# Fitting a nanobody to an acyl carrier protein

How does a binder cover a greasy patch that is bordered by negative charge? This site on an acyl carrier protein from Pseudomonadota poses that problem, with helical isoleucines and valine lying close to aspartates and glutamates. Every structure and outcome here is a computer prediction, and none has been measured in an assay.

Target sequence: MNSASDRYLQQLSALLKDFTQDWDSATDEPITRETRLFADLSFESIDIIQLIVAIQEEVVKRNVPFDSLLMKEGRYVDDLSVGQIADHLAAQAG

Starting nanobody: DVQLVESGGGLVQPGGSLRLSCAASGRSFSDQVFGWFRQAPGKAREFVVAIDESGKTKDAVSLEGRFTISRDNAKNTVYLQINSLRPEDTAVYYCASLDIYRDPSTGELVIAMYWGQGTLVTVSS

Backbone model:
């Protein structure tokens, strides 16, 4: 269990609830590690650029590279889960 | 690889207007999402407005529609039109791009983000 990742998950969950609160797809369902940005939260590509910067300015308060997020460990992913983002942030802090 | 160069910043009076440009080079311009962000001295970088591949835009609600993004795919250039300038709009303005594509060999989503160096806008009374 990565406690830094769990703390980032909590921060990301709060950010994402605020980020999506006015969306037609907004829901009271909890955000979990398995929640996916495109499939579950109805993100569009335009939303990703805003989210990345919001994370850097509000969660970690520094620039964090995201260009390698989907290429981690030599594989591409089809979507981004909140857990993957939390793990990425925890790895960047260490 | 993408490179972005902002221009058009400068000193303007309150109530004035300014148009910033972001010249892009590298990978296909028409497939990318672009955004404008800004950072005032001592403050966090703040979202201003973004435009996707289809021309759909989203802006920060707090900016009251004073900031309009556009793109010219023929010139590989993104613009930010700033109207009704206020002293609190003083900041370094950054162009950013997000290249989201499906890797043709694996079928997986790839996300790459690039930043310009910024252009300073100063609004003084």
């Amino acid at each position: 269990m990565n406690s830094a990742s769990d703390r980032y998950l909590q921060q990301l969950s709060a950010l994402l609830k605020d980020f999506t609160q006015d969306w037609d797809s907004a829901t009271d369902e909890p955000i979990t590690r398995e929640t996916r940005l495109f499939a579950d939260l109805s993100f569009e590509s335009i939303d990703i650029i805003q989210l990345i910067v919001a994370i850097q300015e509000e969660v970690v308060k520094r620039n964090v590279p995201f260009d390698s997020l989907l290429m981690k460990e030599g594989r591409y992913v089809d979507d981004l889960s909140v857990g993957q983002i939390a793990d990425h942030l925890a790895a960047q802090a260490g | 690889d993408v490179q972005l160069v902002e221009s058009g910043g400068g000193l303007v009076q309150p109530g004035g207007s300014l148009r910033l440009s972001c010249a892009a080079s590298g990978r296909s311009f028409s497939d990318q999402v672009f955004g404008w962000f800004r950072q005032a001295p001592g403050k966090a970088r703040e979202f201003v407005v973004a435009i996707d591949e289809s021309g759909k835009t989203k802006d920060a609600v707090s900016l009251e529609g004073r900031f309009t993004i556009s793109r010219d795919n023929a010139k590989n250039t993104v613009y930010l039109q700033i109207n009704s300038l206020r002293p609190e709009d003083t900041a370094v303005y950054y162009c950013a791009s997000l290249d989201i594509y499906r890797d043709p060999s694996t079928g997986e989503l790839v996300i790459a983000m690039y930043w310009g160096q910024g252009t300073l806008v100063t609004v003084s009374s």

Residues are numbered sequentially along each chain, not by an antibody scheme. At the start, the binder's V33, F37, L98, M113 and W115 cover the target's I48, I49, I52 and V53. Binder R45, K56 and K58 form salt bridges with target E57, E44 and D47, respectively. Each step is compared with the current lead, the best design up to that point.

## Step 1: K58->M and E108->Q

Are K58->M and E108->Q likely to harm binding?

Prediction: Yes, likely harmful.

In CDR2, K58 rests on target I46 and pairs with D47, while E108 in CDR3 has no stable contact. The variant cannot be placed reliably on the target. Losing the lysine's charge is a plausible cause, though the swaps are not separated.

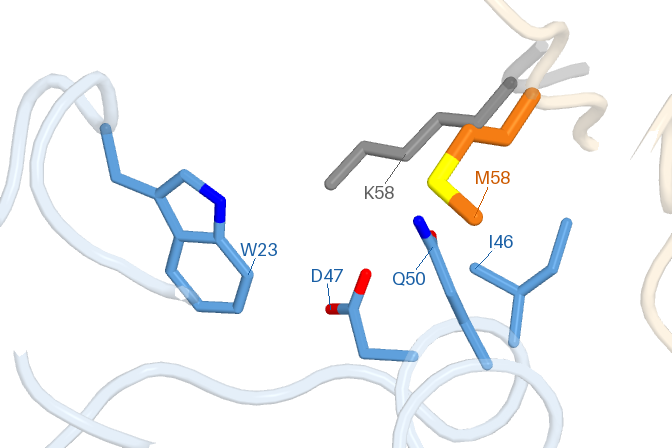
K58->M near target W23, I46, D47 and Q50, with the old side chain gray, the new one orange and target residues blue. In every panel, a dashed line is a polar contact in that particular model; some don't hold up in repeat predictions, and the text doesn't count them.

## Step 2: L109->F and M113->W

What do L109->F and M113->W do to predicted binding?

Prediction: Binding becomes weaker.

These CDR3 residues lie against hydrophobic side chains, L109 on target L70 and M113 on I49 and I52. With aromatic rings in their place, no dependable pose emerges. Either ring may be too bulky.

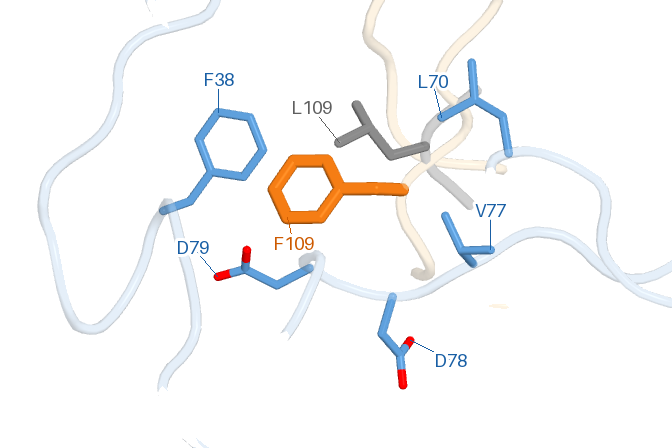
L109->F near target F38, L70, V77 and D78.

## Step 3: V33->P and K58->I

Is the variant with V33->P and K58->I the better binder?

Prediction: No, predicted worse.

V33 in CDR1 touches target I49 in the lead, but the variant's placement is uncertain. Proline restricts the backbone, and isoleucine cannot form K58's salt bridge with target D47. Either could be responsible.

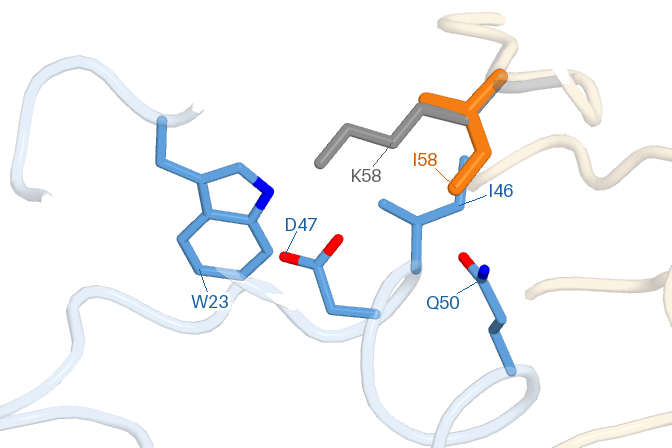
K58->I, laid onto the earlier design's pose, near target W23, I46, D47 and Q50.

## Step 4: I100->L and L109->K

True or false: I100->L and L109->K would favor binding.

Prediction: False; binding would be about the same.

The binder shifts. Position 100 in CDR3, previously without a steady partner, meets target S45. Position 109 leaves target L70 for D78, where it packs and forms a hydrogen bond between backbones. The new contacts bring no net gain, so the starting design remains the lead.

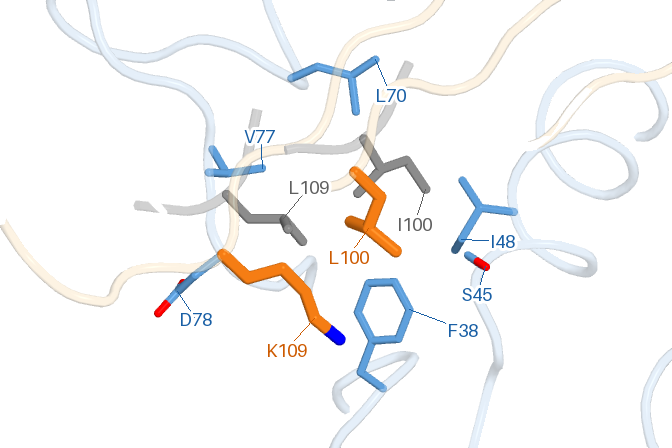
I100->L and L109->K near target S45, I48, L70 and D78.

## Step 5: T106->S

Does T106->S undermine what the current lead does well?

Prediction: No, it keeps pace.

Neither threonine nor serine at this CDR3 position holds a contact with the target, so removing a methyl group probably matters little. The swap is not kept.

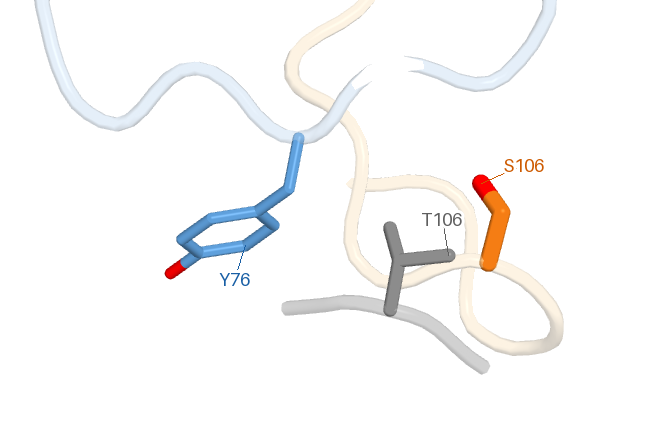
T106->S near target Y76.

## Step 6: K58->R, L109->D and I111->V

Are K58->R, L109->D and I111->V likely to harm binding?

Prediction: No, likely beneficial.

The pose shifts, and R58 keeps the lysine's contacts with target I46 and D47 while adding a salt bridge to E44. Arginine's broad charged head suits neighboring acids. D109 trades target L70 for M71 and hydrogen-bonds to the backbone of G74.

In CDR3, I111 touches only target L70, whereas the smaller V111 nestles among F66, D67, L70 and M71, with a backbone hydrogen bond to D67. No one swap can take the credit, and all three enter the new lead.

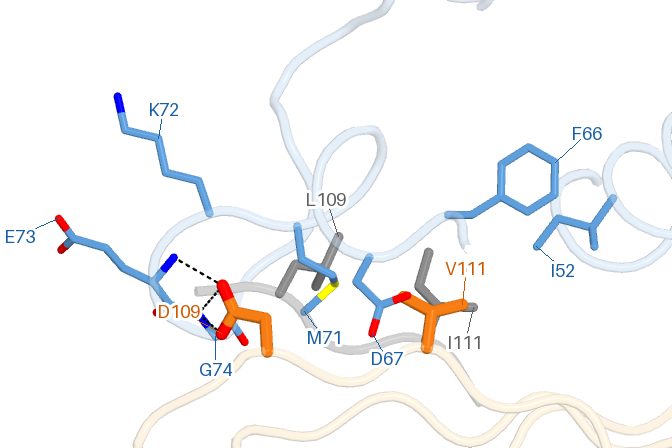
L109->D and I111->V, with the old binder laid onto the new pose, near target F66, D67, M71 and G74.

## Step 7: V110->S

What consequence does V110->S have for predicted binding?

Prediction: Binding becomes stronger.

This CDR3 position only grazes the target, at D67 as valine and M71 as serine. Elsewhere, binder K56 settles against target E44, and binder R45 exchanges its salt bridge with target E57 for a backbone hydrogen bond. The contacts do not clearly explain the gain, though a polar residue may suit a spot so little buried. S110 is carried forward.

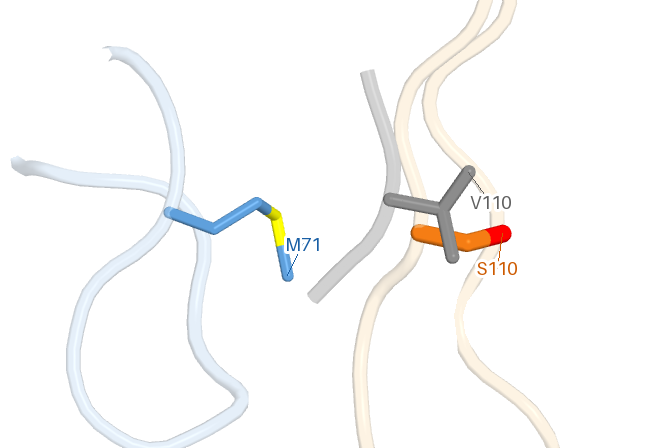
V110->S, with the old binder laid onto the new pose, near target M71.

## Step 8: V33->R and D99->G

Is the variant with V33->R and D99->G the better binder?

Prediction: Yes, predicted better.

V33 by now only brushes target S45, I46 and I49. The longer R33 lies against S45 and Y76. Position 99 in CDR3 has no lasting contact before or after. Binder D52 gains a hydrogen bond to target S45, L98 reaches I52 and E108 meets E73, while F37 lets go of I49.

Arginine's reach may help, as may glycine's flexibility or the reduced negative charge facing an acidic target. Both swaps join the lead.

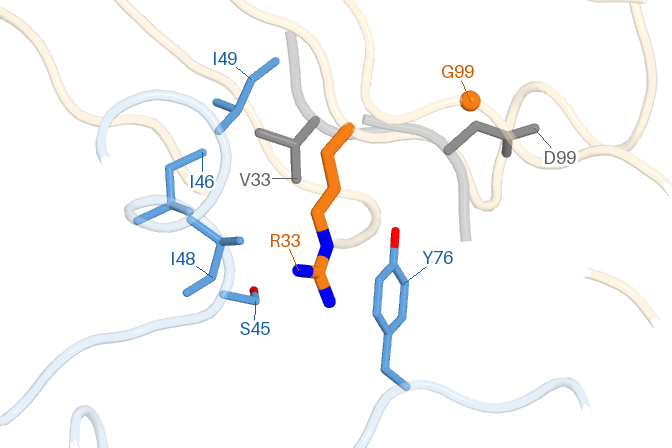
V33->R and D99->G near target S45, I46, I49 and Y76.

## Step 9: R58->P

True or false: R58->P would favor binding.

Prediction: False; it would disfavor binding.

Proline still touches target I46, but the salt bridges to E44 and D47 vanish. This suggests that hydrophobic contact alone is not enough here, although proline may also strain the backbone.

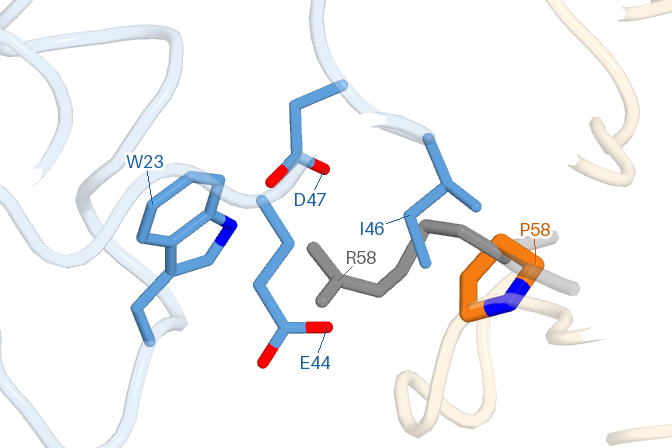
R58->P near target W23, E44, I46 and D47.

## Step 10: R58->Y and V111->M

Do R58->Y and V111->M undermine the current lead?

Prediction: Yes, severely.

No trustworthy pose is found. Tyrosine lacks the charge that pairs R58 with target E44 and D47. Methionine may also overfill the space V111 occupies among target D67, L70, M71 and Y76.

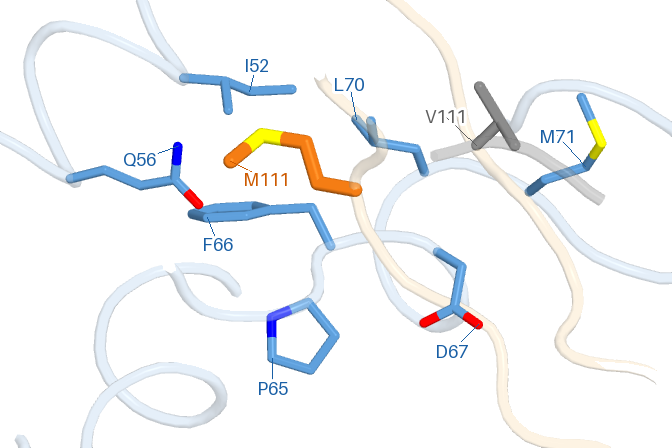
V111->M, laid onto the earlier design's pose, near target F66, D67, L70 and M71.

## Step 11: F34->Y and E108->V

Are F34->Y and E108->V likely to harm binding?

Prediction: Yes, likely harmful.

Either ring at position 34 in CDR1 merely skims target I49. E108 rests on target E73 and hydrogen-bonds to the backbone of G74, and valine does neither. That loss is the more visible explanation, but the added hydroxyl at 34 could contribute.

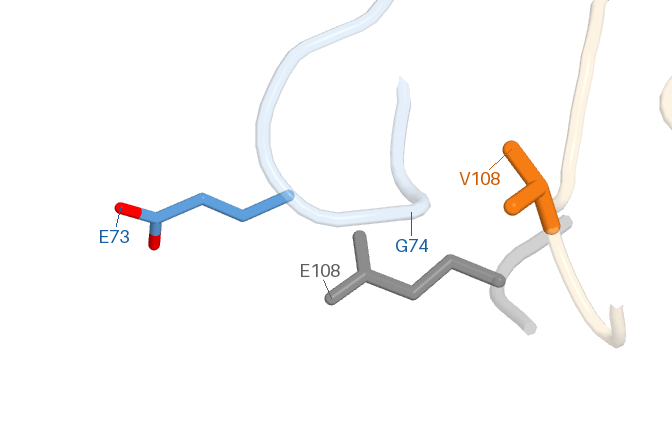
E108->V near target E73 and G74.

## Step 12: L98->W and V111->P

What do L98->W and V111->P do to predicted binding?

Prediction: Binding becomes much weaker.

L98 in CDR3 fits against target I48, I49 and I52. Tryptophan keeps I49 and picks up I46 but loses the others. P111 retains target D67 and M71 while giving up L70 and Y76. Both replacements are nonpolar, so shape probably matters as well as greasiness.

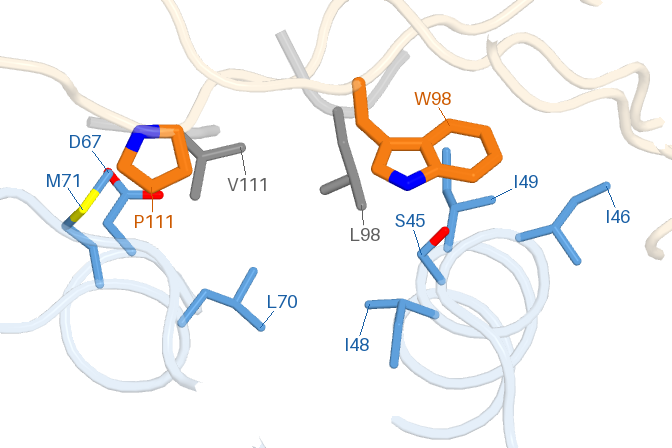
L98->W and V111->P near target I46, I48, I49, D67, L70 and M71.

## Step 13: G35->L

Is the G35->L variant the better binder?

Prediction: No, predicted far worse.

G35 in CDR1 sits just within reach of target I49, and with leucine the complex has no convincing arrangement. There may be no room for the side chain, either against the target or within the nanobody.

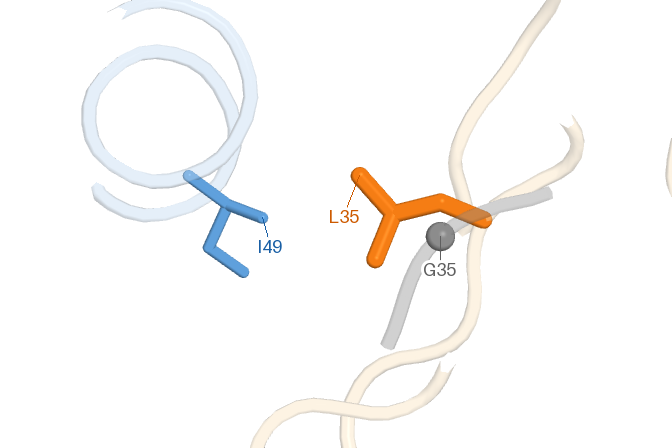
G35->L near target I49.

## Step 14: R33->I, E53->W and L98->F

True or false: R33->I, E53->W and L98->F would favor binding.

Prediction: False; they would disfavor binding.

I33 contacts target I49 instead of S45 and Y76. In CDR2, W53 reaches target S45, where E53 has no steady hold. F98 keeps leucine's partners and adds target L70. However, binder D52 loses its hydrogen bond to S45 and V111 leaves Y76, which may outweigh the added packing.

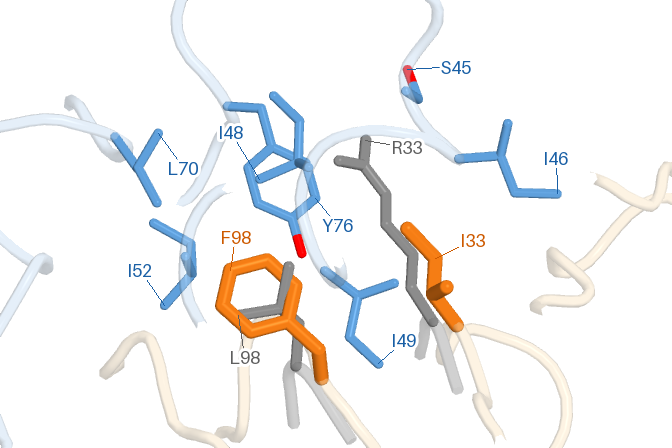
R33->I and L98->F near target S45, I48, I49, I52, L70 and Y76.

## Step 15: M113->W

Does M113->W undermine the current lead?

Prediction: Yes, severely.

Tryptophan keeps methionine's contacts with target I49 and I52 and adds V53, but binder L98 loses I48 and E108 loses E73. Other variants lose these too at less cost, so the contacts explain only part of the drop. A rigid ring probably fits this helix less well than a flexible chain, consistent with step 2.

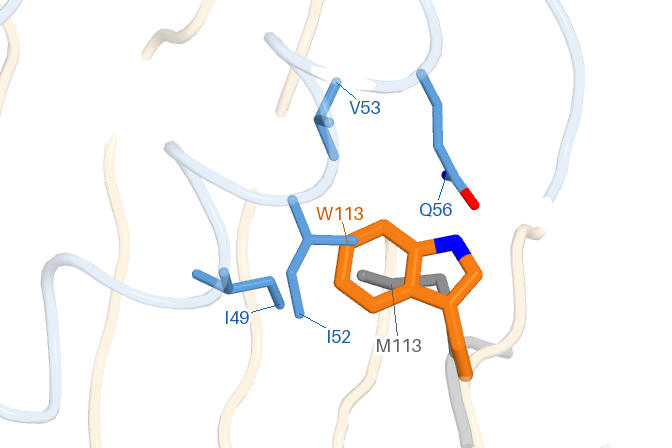
M113->W near target I49, I52, V53 and Q56.

## Step 16: R58->H

Is R58->H likely to harm binding?

Prediction: Yes, likely very harmful.

Histidine stays on target I46 but forms no salt bridge with E44 or D47. It is shorter than arginine and mostly uncharged at neutral pH, which points again to a need for a long, positive side chain.

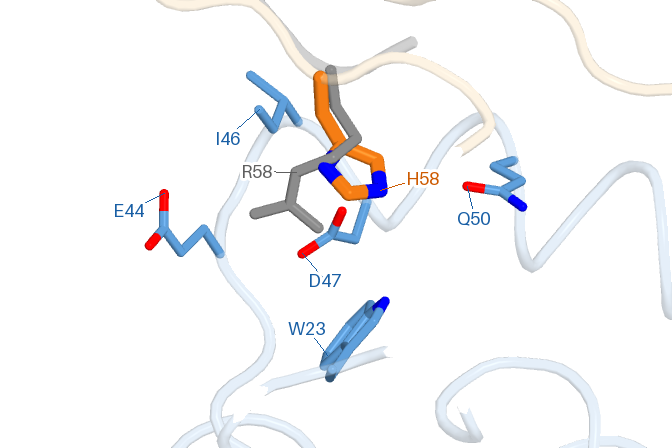
R58->H near target W23, E44, I46 and D47.

## Step 17: D109->L and S110->L

What do D109->L and S110->L do to predicted binding?

Prediction: Binding becomes weaker.

L109 presses on target M71 and G74, which D109 by now only grazes. Position 110 stays at the fringe of target D67 and M71. Binder D52 loses its hydrogen bond to target S45, and E108 slips off E73. The leucines may disturb the loop more than their packing repays.

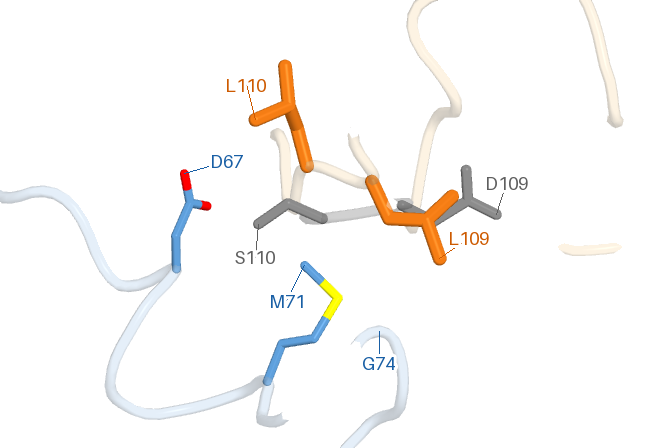
D109->L and S110->L near target D67, M71 and G74.

## What this target asks of a binder

The best design is the lead from step 8, carrying V33->R, K58->R, D99->G, L109->D, V110->S and I111->V. It is predicted to bind far better than the start, with a confidently modelled interface.

Final nanobody: DVQLVESGGGLVQPGGSLRLSCAASGRSFSDQRFGWFRQAPGKAREFVVAIDESGKTRDAVSLEGRFTISRDNAKNTVYLQINSLRPEDTAVYYCASLGIYRDPSTGEDSVAMYWGQGTLVTVSS

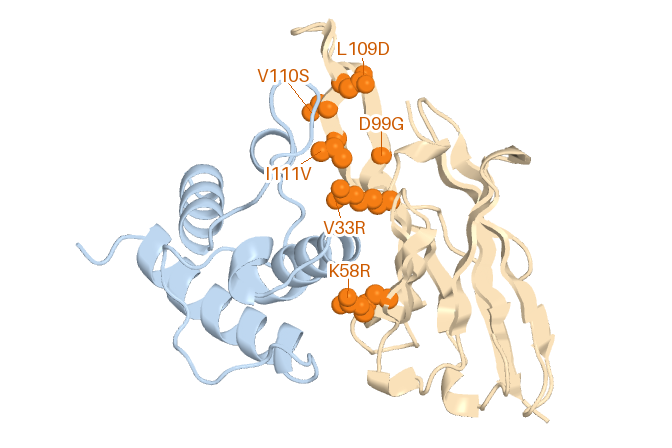
The final complex, with the target pale blue, the binder pale orange and side chains that differ from the start as orange spheres.

The predictions favor moderately sized aliphatic side chains at the center: binder L98 and M113 on target I48, I49 and I52, and compact V111 among target D67, L70, M71 and Y76. The unchanged framework aromatics F37 and W115 cover target V53, and F47 covers Q50.

Around that center, they favor charged and polar residues. The clearest case is binder R58, pairing with target E44 and D47, accompanied by K56 on E44 and R45 on E57. Binder R33 reaches target S45 and Y76, while D52, Y101 and E108 hydrogen-bond to target S45, D67 and the G74 backbone, respectively. Serine is preferred to valine at binder position 110.

The predictions argue against removing the positive charge at binder position 58, or placing leucine at 35 or tryptophan at 113. Evidence from combined swaps also cautions against aromatic rings at 98, methionine or proline at 111, and hydrophobic replacements across 108 to 110.